# Binder variants against a Dyella RelE/ParE family toxin

The target is a type II toxin-antitoxin system RelE/ParE family toxin from Dyella.

Target sequence: MLYAVEYAPEAVDQLEALYAYLAYEAGLNVARSYIDGIQSYCEGLNLYPERGVRRDDIRPGLRITNHQSKTIVAFTIDHAALRVAILGIYHGGQDYEGDLRAKG

Starting minibinder sequence: ESLFSEIENLEKKFKAAIEEKLKNVGDPDLADNLEFFLKFFETRVERRRRDYRRRRGRDRRRYLRRVLRRLERFFRLFLRVYRRAF

A model of the two together, with the target as the first chain:
């Protein structure tokens, strides 16, 4: 039972921004390793999609994972369609709760 | 059209610049980072093409403006970090 993992356009933008930020601030090797880690986590949802913490208080069906204490990966699961949608990638102190409510 | 064509031309130019640098870089660690950067950039282009086709009207124009801004950022990253390998 394999789920298709898809990134929303905004999540793609956020991942790209994080890569650029880390490359400037911490160097290319750190940026590459960190982005690989996030992408690997997201791809692993294909077999084990029911990870993270449910935050239905923010948005129905929302799940959140705190990746390495610094990055929030926000996603939803459509079990009928066998799809996981990555809604956002938030780093540092970004207001991910407010952003996810506005996407509604 | 004009904005879309500008983005496609810049994407081709940036890809070609990265590929040319990769051919001439001697440092294995820098080569590995350039290869990752190239793949990351190519994935971005593929996603832009898919997402562009799904959008219409003002939403499409707003999206293309965001794409152009981020493309400029990637180019500045390339120039700042990789130009020593030129």
């Amino acid at each position: 039972m394999l789920y298709a993992v898809e990134y929303a356009p905004e999540a793609v933008d956020q991942l790209e921004a994080l890569y650029a930020y880390l490359a400037y601030e911490a160097g290319l090797n750190v940026a590459r390793s960190y982005i690989d880690g996030i992408q690997s986590y997201c791809e692993g949802l294909n077999l084990y999609p029911e990870r993270g913490v449910r935050r239905d208080d923010i948005r129905p069906g929302l799940r959140i994972t705190n990746h390495q204490s610094k990055t929030i990966v926000a996603f939803t699961i459509d079990h009928a369609a066998l799809r996981v949608a990555i809604l956002g990638i938030y780093h540092g102190g970004q207001d991910y709760e407010g952003d996810l409510r506005a996407k509604g | 059209e004009s904005l879309f064509s500008e983005i496609e031309n810049l994407e081709k130019k940036f890809k070609a610049a990265i590929e040319e640098k990769l051919k001439n870089v001697g440092d294995p660690d820098l080569a590995d980072n350039l290869e990752f950067f190239l793949k990351f950039f190519e994935t971005r282009v593929e996603r832009r093409r898919r997402d562009y086709r799904r959008r219409r009207g003002r939403d499409r124009r707003r999206y293309l403006r965001r794409v152009l801004r981020r493309l400029e950022r990637f180019f500045r990253l390339f120039l700042r970090v990789y130009r020593r390998a030129f």

None of these binders has been made or assayed, so all structures and binding effects are predictions.

## The two ends of the binder's helix 2

Trial 1 changes R to Q at position 47 of the binder, and predicted affinity rises sharply. The arginine lies against target V12, whereas the shorter, neutral glutamine also contacts Y7 and may fit this spot better. Nearby, binder R48 takes over from R44 in a salt bridge with target E16, and R44 gains a hydrogen bond to target Q39. This variant becomes the parent sequence, the best design so far and the basis for comparison.

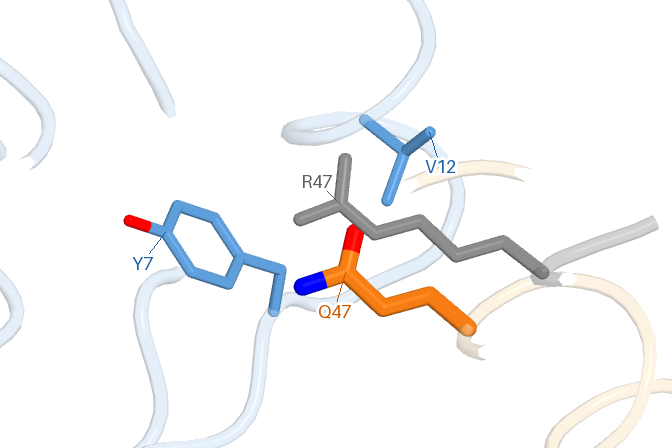
R to Q at position 47 beside target Y7 and V12, with the old side chain in gray, the new one in orange and target residues in blue. These views use one predicted model apiece and draw its polar contacts as dashes; the text follows the consensus of the predictions, so the two can differ.

Trial 2, N to H at position 33, is computed to be strongly unfavorable. The asparagine rests against target L28 and R32 and hydrogen bonds to N29 and R32. The histidine variant cannot be placed reliably on the target, perhaps because a ring cannot reproduce the small amide's geometry.

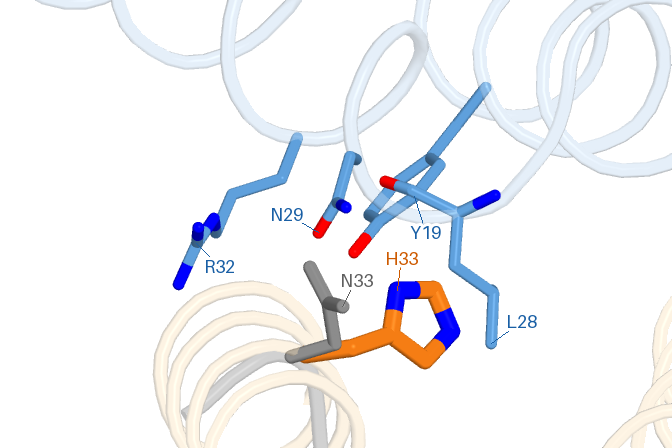
N to H at position 33, overlaid on the parent pose, with target Y19, L28, N29 and R32.

Trial 3 changes D to N at position 29 and leaves predicted affinity essentially unchanged. The aspartate only grazes target N29 and R32, while the new amide hydrogen bonds to target N29. Such a peripheral bond may offer little over bonding to water, and the change is not kept.

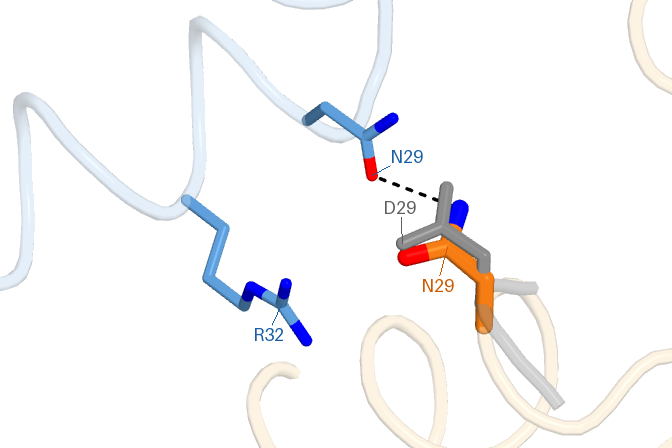
D to N at binder position 29, with target N29 and R32.

In trial 4, R to H at position 44 is predicted to impair binding. The arginine extends across target V12 and E16 to hydrogen bond with Q39. Histidine contacts only Y7 and V12, suggesting that the position benefits from arginine's reach and positive charge.

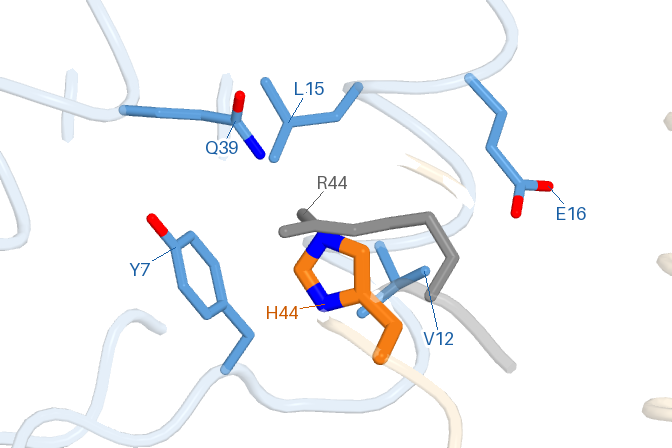
R to H at position 44, with target Y7, V12, L15, E16 and Q39.

With N to D at position 33 in trial 5, predicted affinity falls steeply. Aspartate stays against target L28 and N29 and forms a salt bridge with R32, but it loses the hydrogen bond to N29. Binder contacts with target I35, Q39 and L28 also lapse elsewhere. Since histidine fares poorly too, the site appears to prefer a compact, neutral amide that can both donate and accept hydrogen bonds.

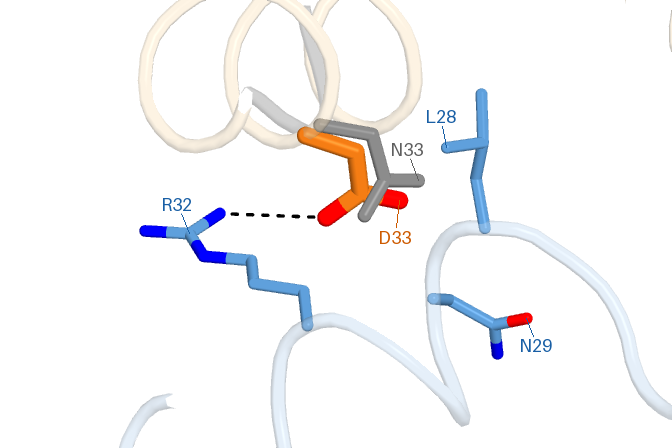
N to D at position 33, with target L28, N29 and R32.

## The aromatic center and the adjoining helix 3

Trial 6 combines F to R at position 40, L to F at 77, R to L at 80 and R to W at 84, and is computed to be highly unfavorable. In the parent sequence, F40 sits among target L15, E16, Y19, I35 and Q39. On helix 3, binder L77 touches target A20, while R80 and R84 hydrogen bond to target Y24. No dependable complex emerges for the variant. Placing a charge in the largely nonpolar site of F40 is a plausible cause, but it is not tested alone.

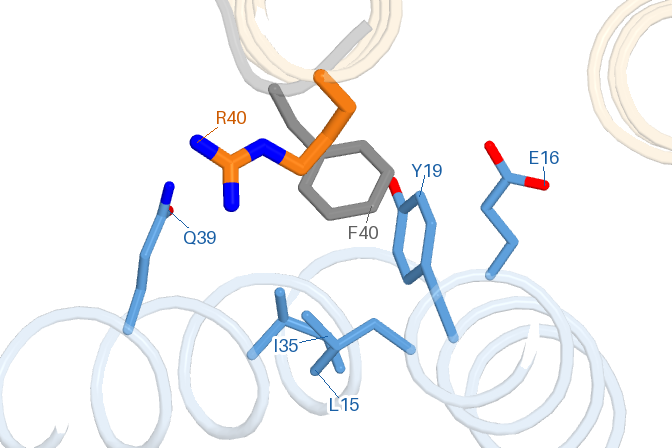
F to R at position 40, with target L15, E16, Y19, I35 and Q39.

Trial 7 combines E to Q at position 6, F to W at 36, E to R at 72 and V to L at 81, and is predicted to improve binding. Tryptophan keeps the phenylalanine's contacts with target Y19, R32, I35 and D36, and adds a hydrogen bond to D36, as its indole NH allows. Binder L81 stays against target A23 and Y24 but gives up L28, which binder Y82 now contacts while hydrogen bonding to target Y19. Positions 6 and 72 make no lasting target contact before or after. The gain cannot be assigned to one change, and all four enter the parent sequence.

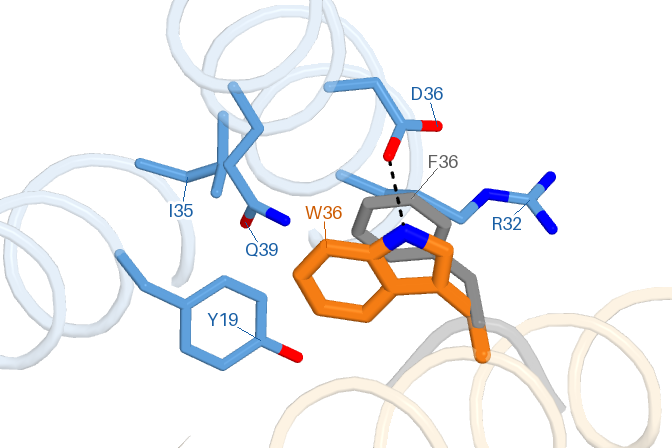
F to W at position 36, with target Y19, R32, I35, D36 and Q39.

In trial 8, Q to L at position 47, predicted affinity falls substantially. In the current parent sequence, the glutamine both contacts target Y7 and hydrogen bonds to its backbone. Leucine keeps the contact but cannot form the bond, which suggests that the polar tip matters beside this target strand.

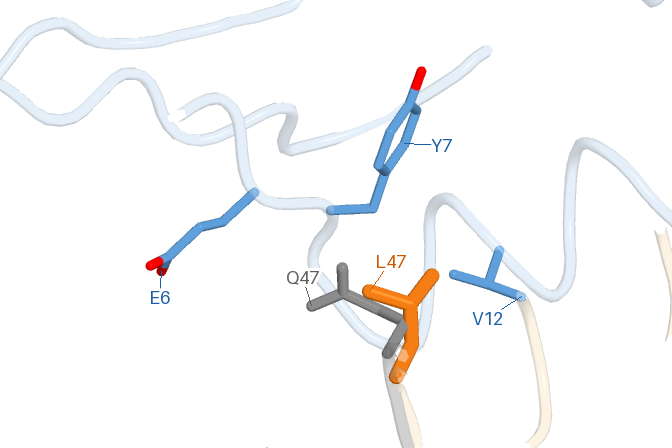
Q to L at position 47, with target E6, Y7 and V12.

Trial 9 changes R to I at position 55, R to I at 66, R to K at 70 and L to Y at 81, and is predicted to impair binding severely. In the parent sequence, loop residue R55 only brushes target P9, R66 forms salt bridges with target E10 and D13, and R70 also pairs with D13. Binder L81 lies against target A23 and Y24. The variant's placement is uncertain. Weaker charge pairing or crowding by the tyrosine could each contribute.

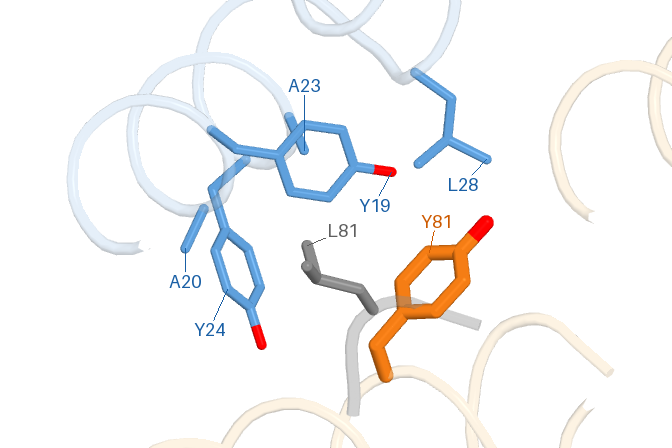
L to Y at position 81, overlaid on the parent pose, with target Y19, A20, A23, Y24 and L28.

## The middle stretch of helix 2

Trial 10, T to R at position 43, is computed to be about neutral. Threonine has no persistent target contact, whereas arginine reaches out to hydrogen bond with target Q39 and form a salt bridge with target E43. The cost of ordering and desolvating a flexible side chain may cancel these gains. The parent sequence retains threonine.

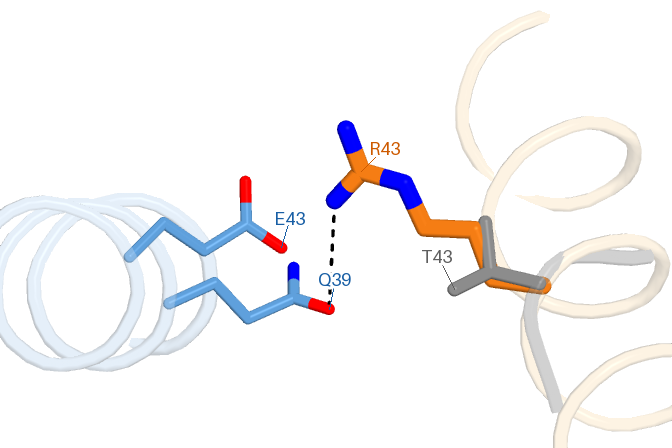
T to R at binder position 43, with target Q39 and E43.

Trial 11 changes R to E at position 44, and predicted affinity falls sharply. Both side chains contact target V12, so direct contacts explain little. The likely difficulty is a negative charge near the acidic target residues D13 and E16.

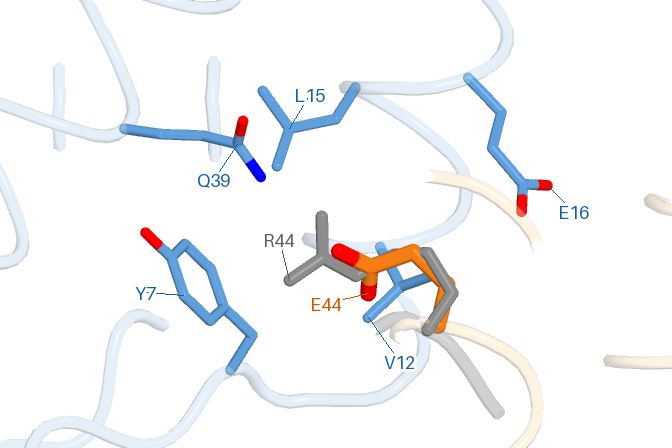
R to E at position 44, with target Y7, V12, L15, E16 and Q39.

In trial 12, Q to Y at position 47 is computed to be strongly unfavorable. Tyrosine contacts both target Y7 and V12 but loses the hydrogen bond to the Y7 backbone, and binder R48 no longer pairs with target E16. With arginine and leucine also behind glutamine, a medium-sized neutral amide seems to suit this position better than added bulk or hydrophobicity.

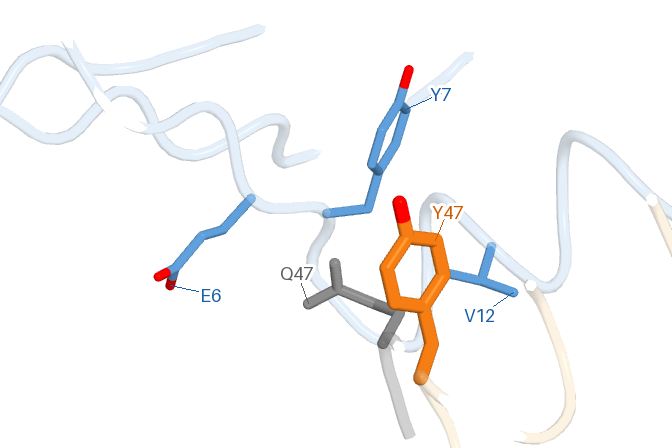
Q to Y at position 47, with target E6, Y7 and V12.

Trial 13, W to D at position 36, is predicted to impair binding greatly. The tryptophan covers target Y19, R32, I35 and D36 and hydrogen bonds to the last of these. Without it, no reliable binding arrangement is found. Aspartate probably leaves the nonpolar surface uncovered while bringing a like charge toward target D36.

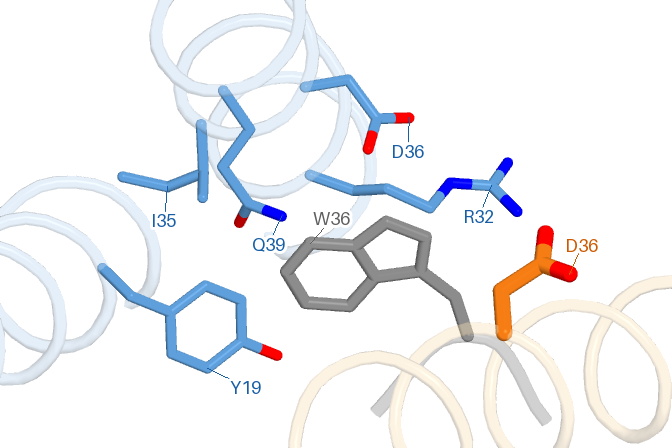
W to D at binder position 36, with target Y19, R32, I35, D36 and Q39.

## Helix 3 and its neighbors on helix 2

With R to Y at position 70 in trial 14, predicted affinity falls steeply. The arginine lies against target D13 and forms a salt bridge with it, which neutral tyrosine cannot do. The variant has no well-defined position on the target, consistent with this charge pair helping to anchor helix 3.

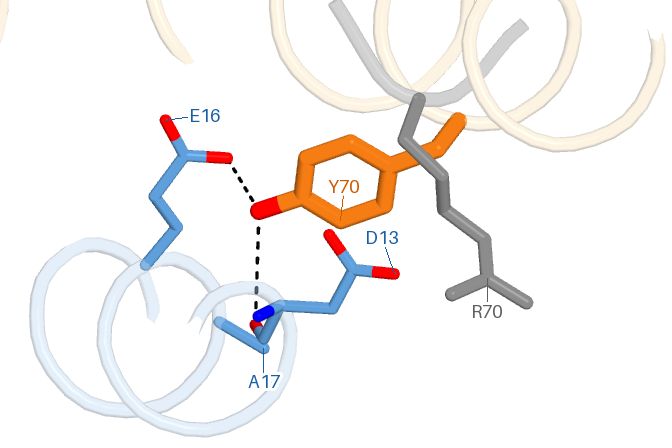
R to Y at position 70, with target D13, E16 and A17.

Trial 15 combines F to L at position 37, F to M at 40, R to V at 50 and R to K at 84, and is computed to be highly unfavorable. Position 37 loses its contact with target Y19. Where F40 meets target L15, E16, I35 and Q39, methionine only skims Q39. Position 50 gives up a faint contact with target E6, and position 84 has no stable contact in either form. Salt bridges from binder R48 and R66 to target E16 and E10, respectively, also disappear. Loss of aromatic packing is the likeliest explanation, although the changes are not separated.

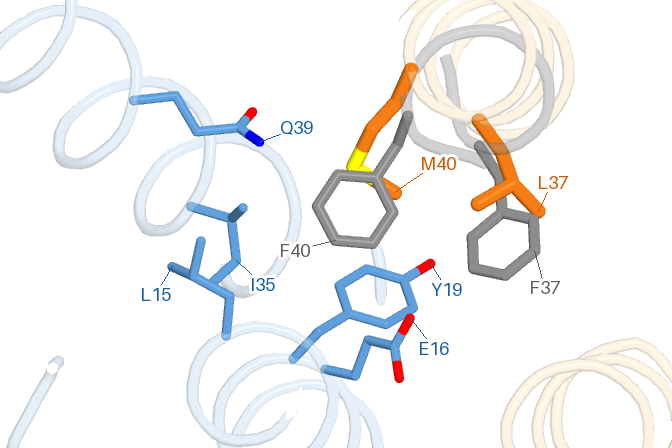
F to M at position 40 and F to L at position 37, with target L15, E16, Y19, I35 and Q39.

Trial 16 changes R to S at position 44, D to A at 51, R to F at 70 and F to M at 74, and predicted affinity falls substantially. Serine makes only glancing contact with target V12, D13 and E16. Phenylalanine at 70 still touches target D13 but cannot form the salt bridge. Binder A51 and M74 preserve the contacts with target P9 and E16, respectively. Removal of the two arginines is a reasonable suspect, given the single changes at those positions.

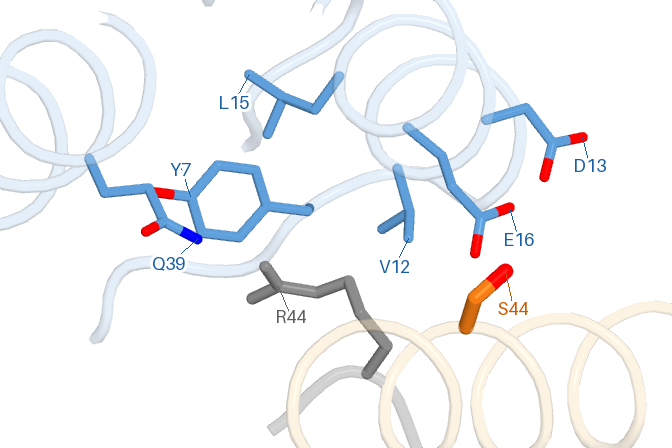
R to S at position 44, with target Y7, V12, D13, L15, E16 and Q39.

Trial 17 combines D to E at position 32, W to R at 36, Q to M at 47 and L to Y at 81, and is predicted to impair binding severely. In the parent sequence, binder D32 makes a backbone hydrogen bond with target R32, and L81 contacts target A23 and Y24. The variant also gives up the W36 ring and the Q47 amide, both sensitive to replacement in earlier trials. Its complex cannot be modelled with confidence, and no single change can be blamed.

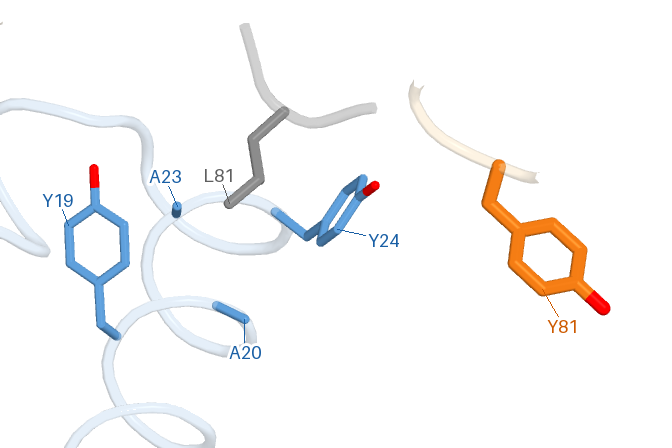
L to Y at position 81, overlaid on the parent pose, with target Y19, A20, A23 and Y24.

In trial 18, R to A at position 80 leaves predicted affinity about level. The arginine rests against target Y24 and hydrogen bonds to it, while alanine makes no lasting contact. This interaction appears dispensable, but removing it brings no advantage, so the parent sequence keeps R80.

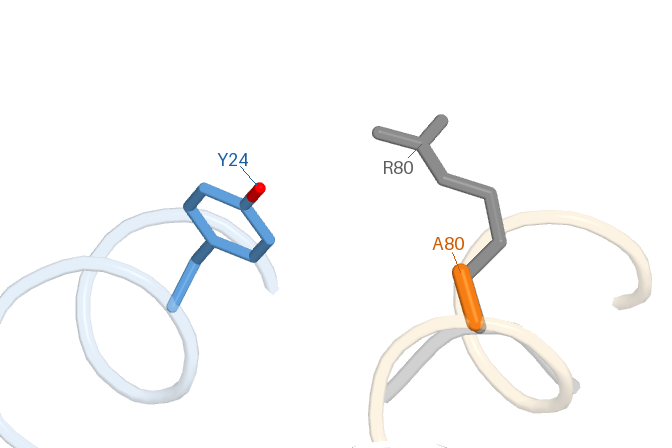
R to A at position 80, with target Y24.

Trial 19 changes D to A at position 51 on its own, and is computed to be favorable. Aspartate sits against target P9, which alanine hardly reaches. However, binder R44 regains its contact with target E16 and its hydrogen bond to Q39, and R48 gains a salt bridge with target D13, although a few other contacts lapse. Removing a negative charge near the target's acidic patch may free these arginines to engage it. The change is kept, and its presence in trial 16 shows how a combination can mask a useful change.

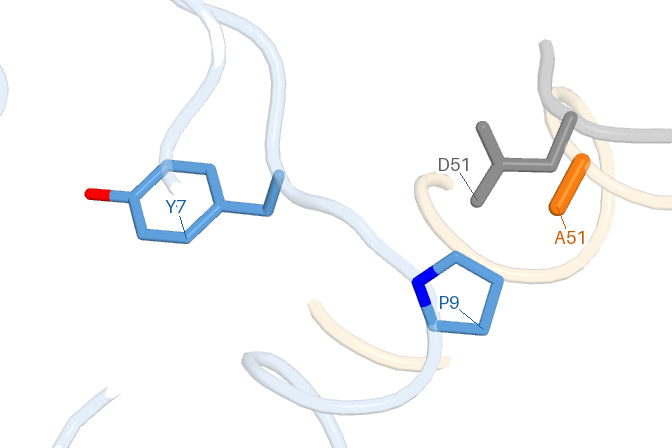
D to A at position 51, with target Y7 and P9.

## The whole interface

The trial 19 variant is the best design overall, with a confidently modelled interface and much higher predicted affinity than the start. It carries Q6, W36, Q47, A51, R72 and L81.

Final sequence: ESLFSQIENLEKKFKAAIEEKLKNVGDPDLADNLEWFLKFFETRVEQRRRAYRRRRGRDRRRYLRRVLRRLRRFFRLFLRLYRRAF

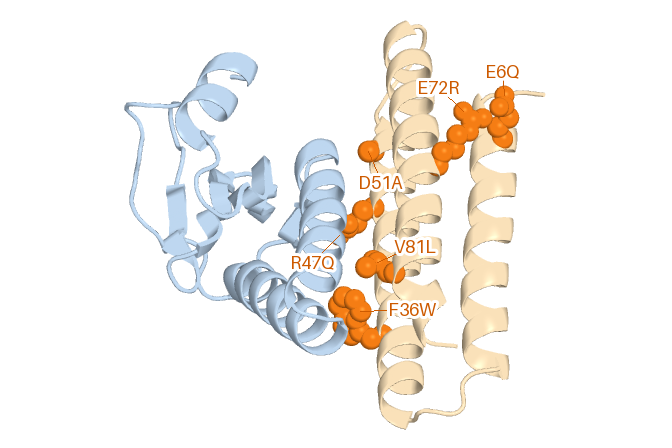
The final complex, with the target in pale blue, the binder in pale orange and side chains that differ from the start as orange spheres.

The predictions favor an aromatic center on the binder's helix 2, with W36, F37 and F40 covering target L15, Y19 and I35, and W36 also bonding to target D36. Neutral amides flank this center: binder N33 beside target L28 and N29, and Q47 beside target Y7 and V12. The target's acidic D13 and E16 are best met by arginines at binder positions 44, 48, 66 and 70, with the direct evidence strongest for 44 and 70. Alanine is preferred to aspartate at nearby position 51. On helix 3, F74, L81 and Y82 complete the modelled interface against target E16, Y19, A20, A23, Y24 and L28, although none is tested alone.

The predictions argue against acidic side chains at binder positions 33, 36, 44 and 51, against rings in place of either amide or of R44 and R70, and against leucine at 47. Polar contacts at the margins, from positions 29, 43 and 80, make little computed difference.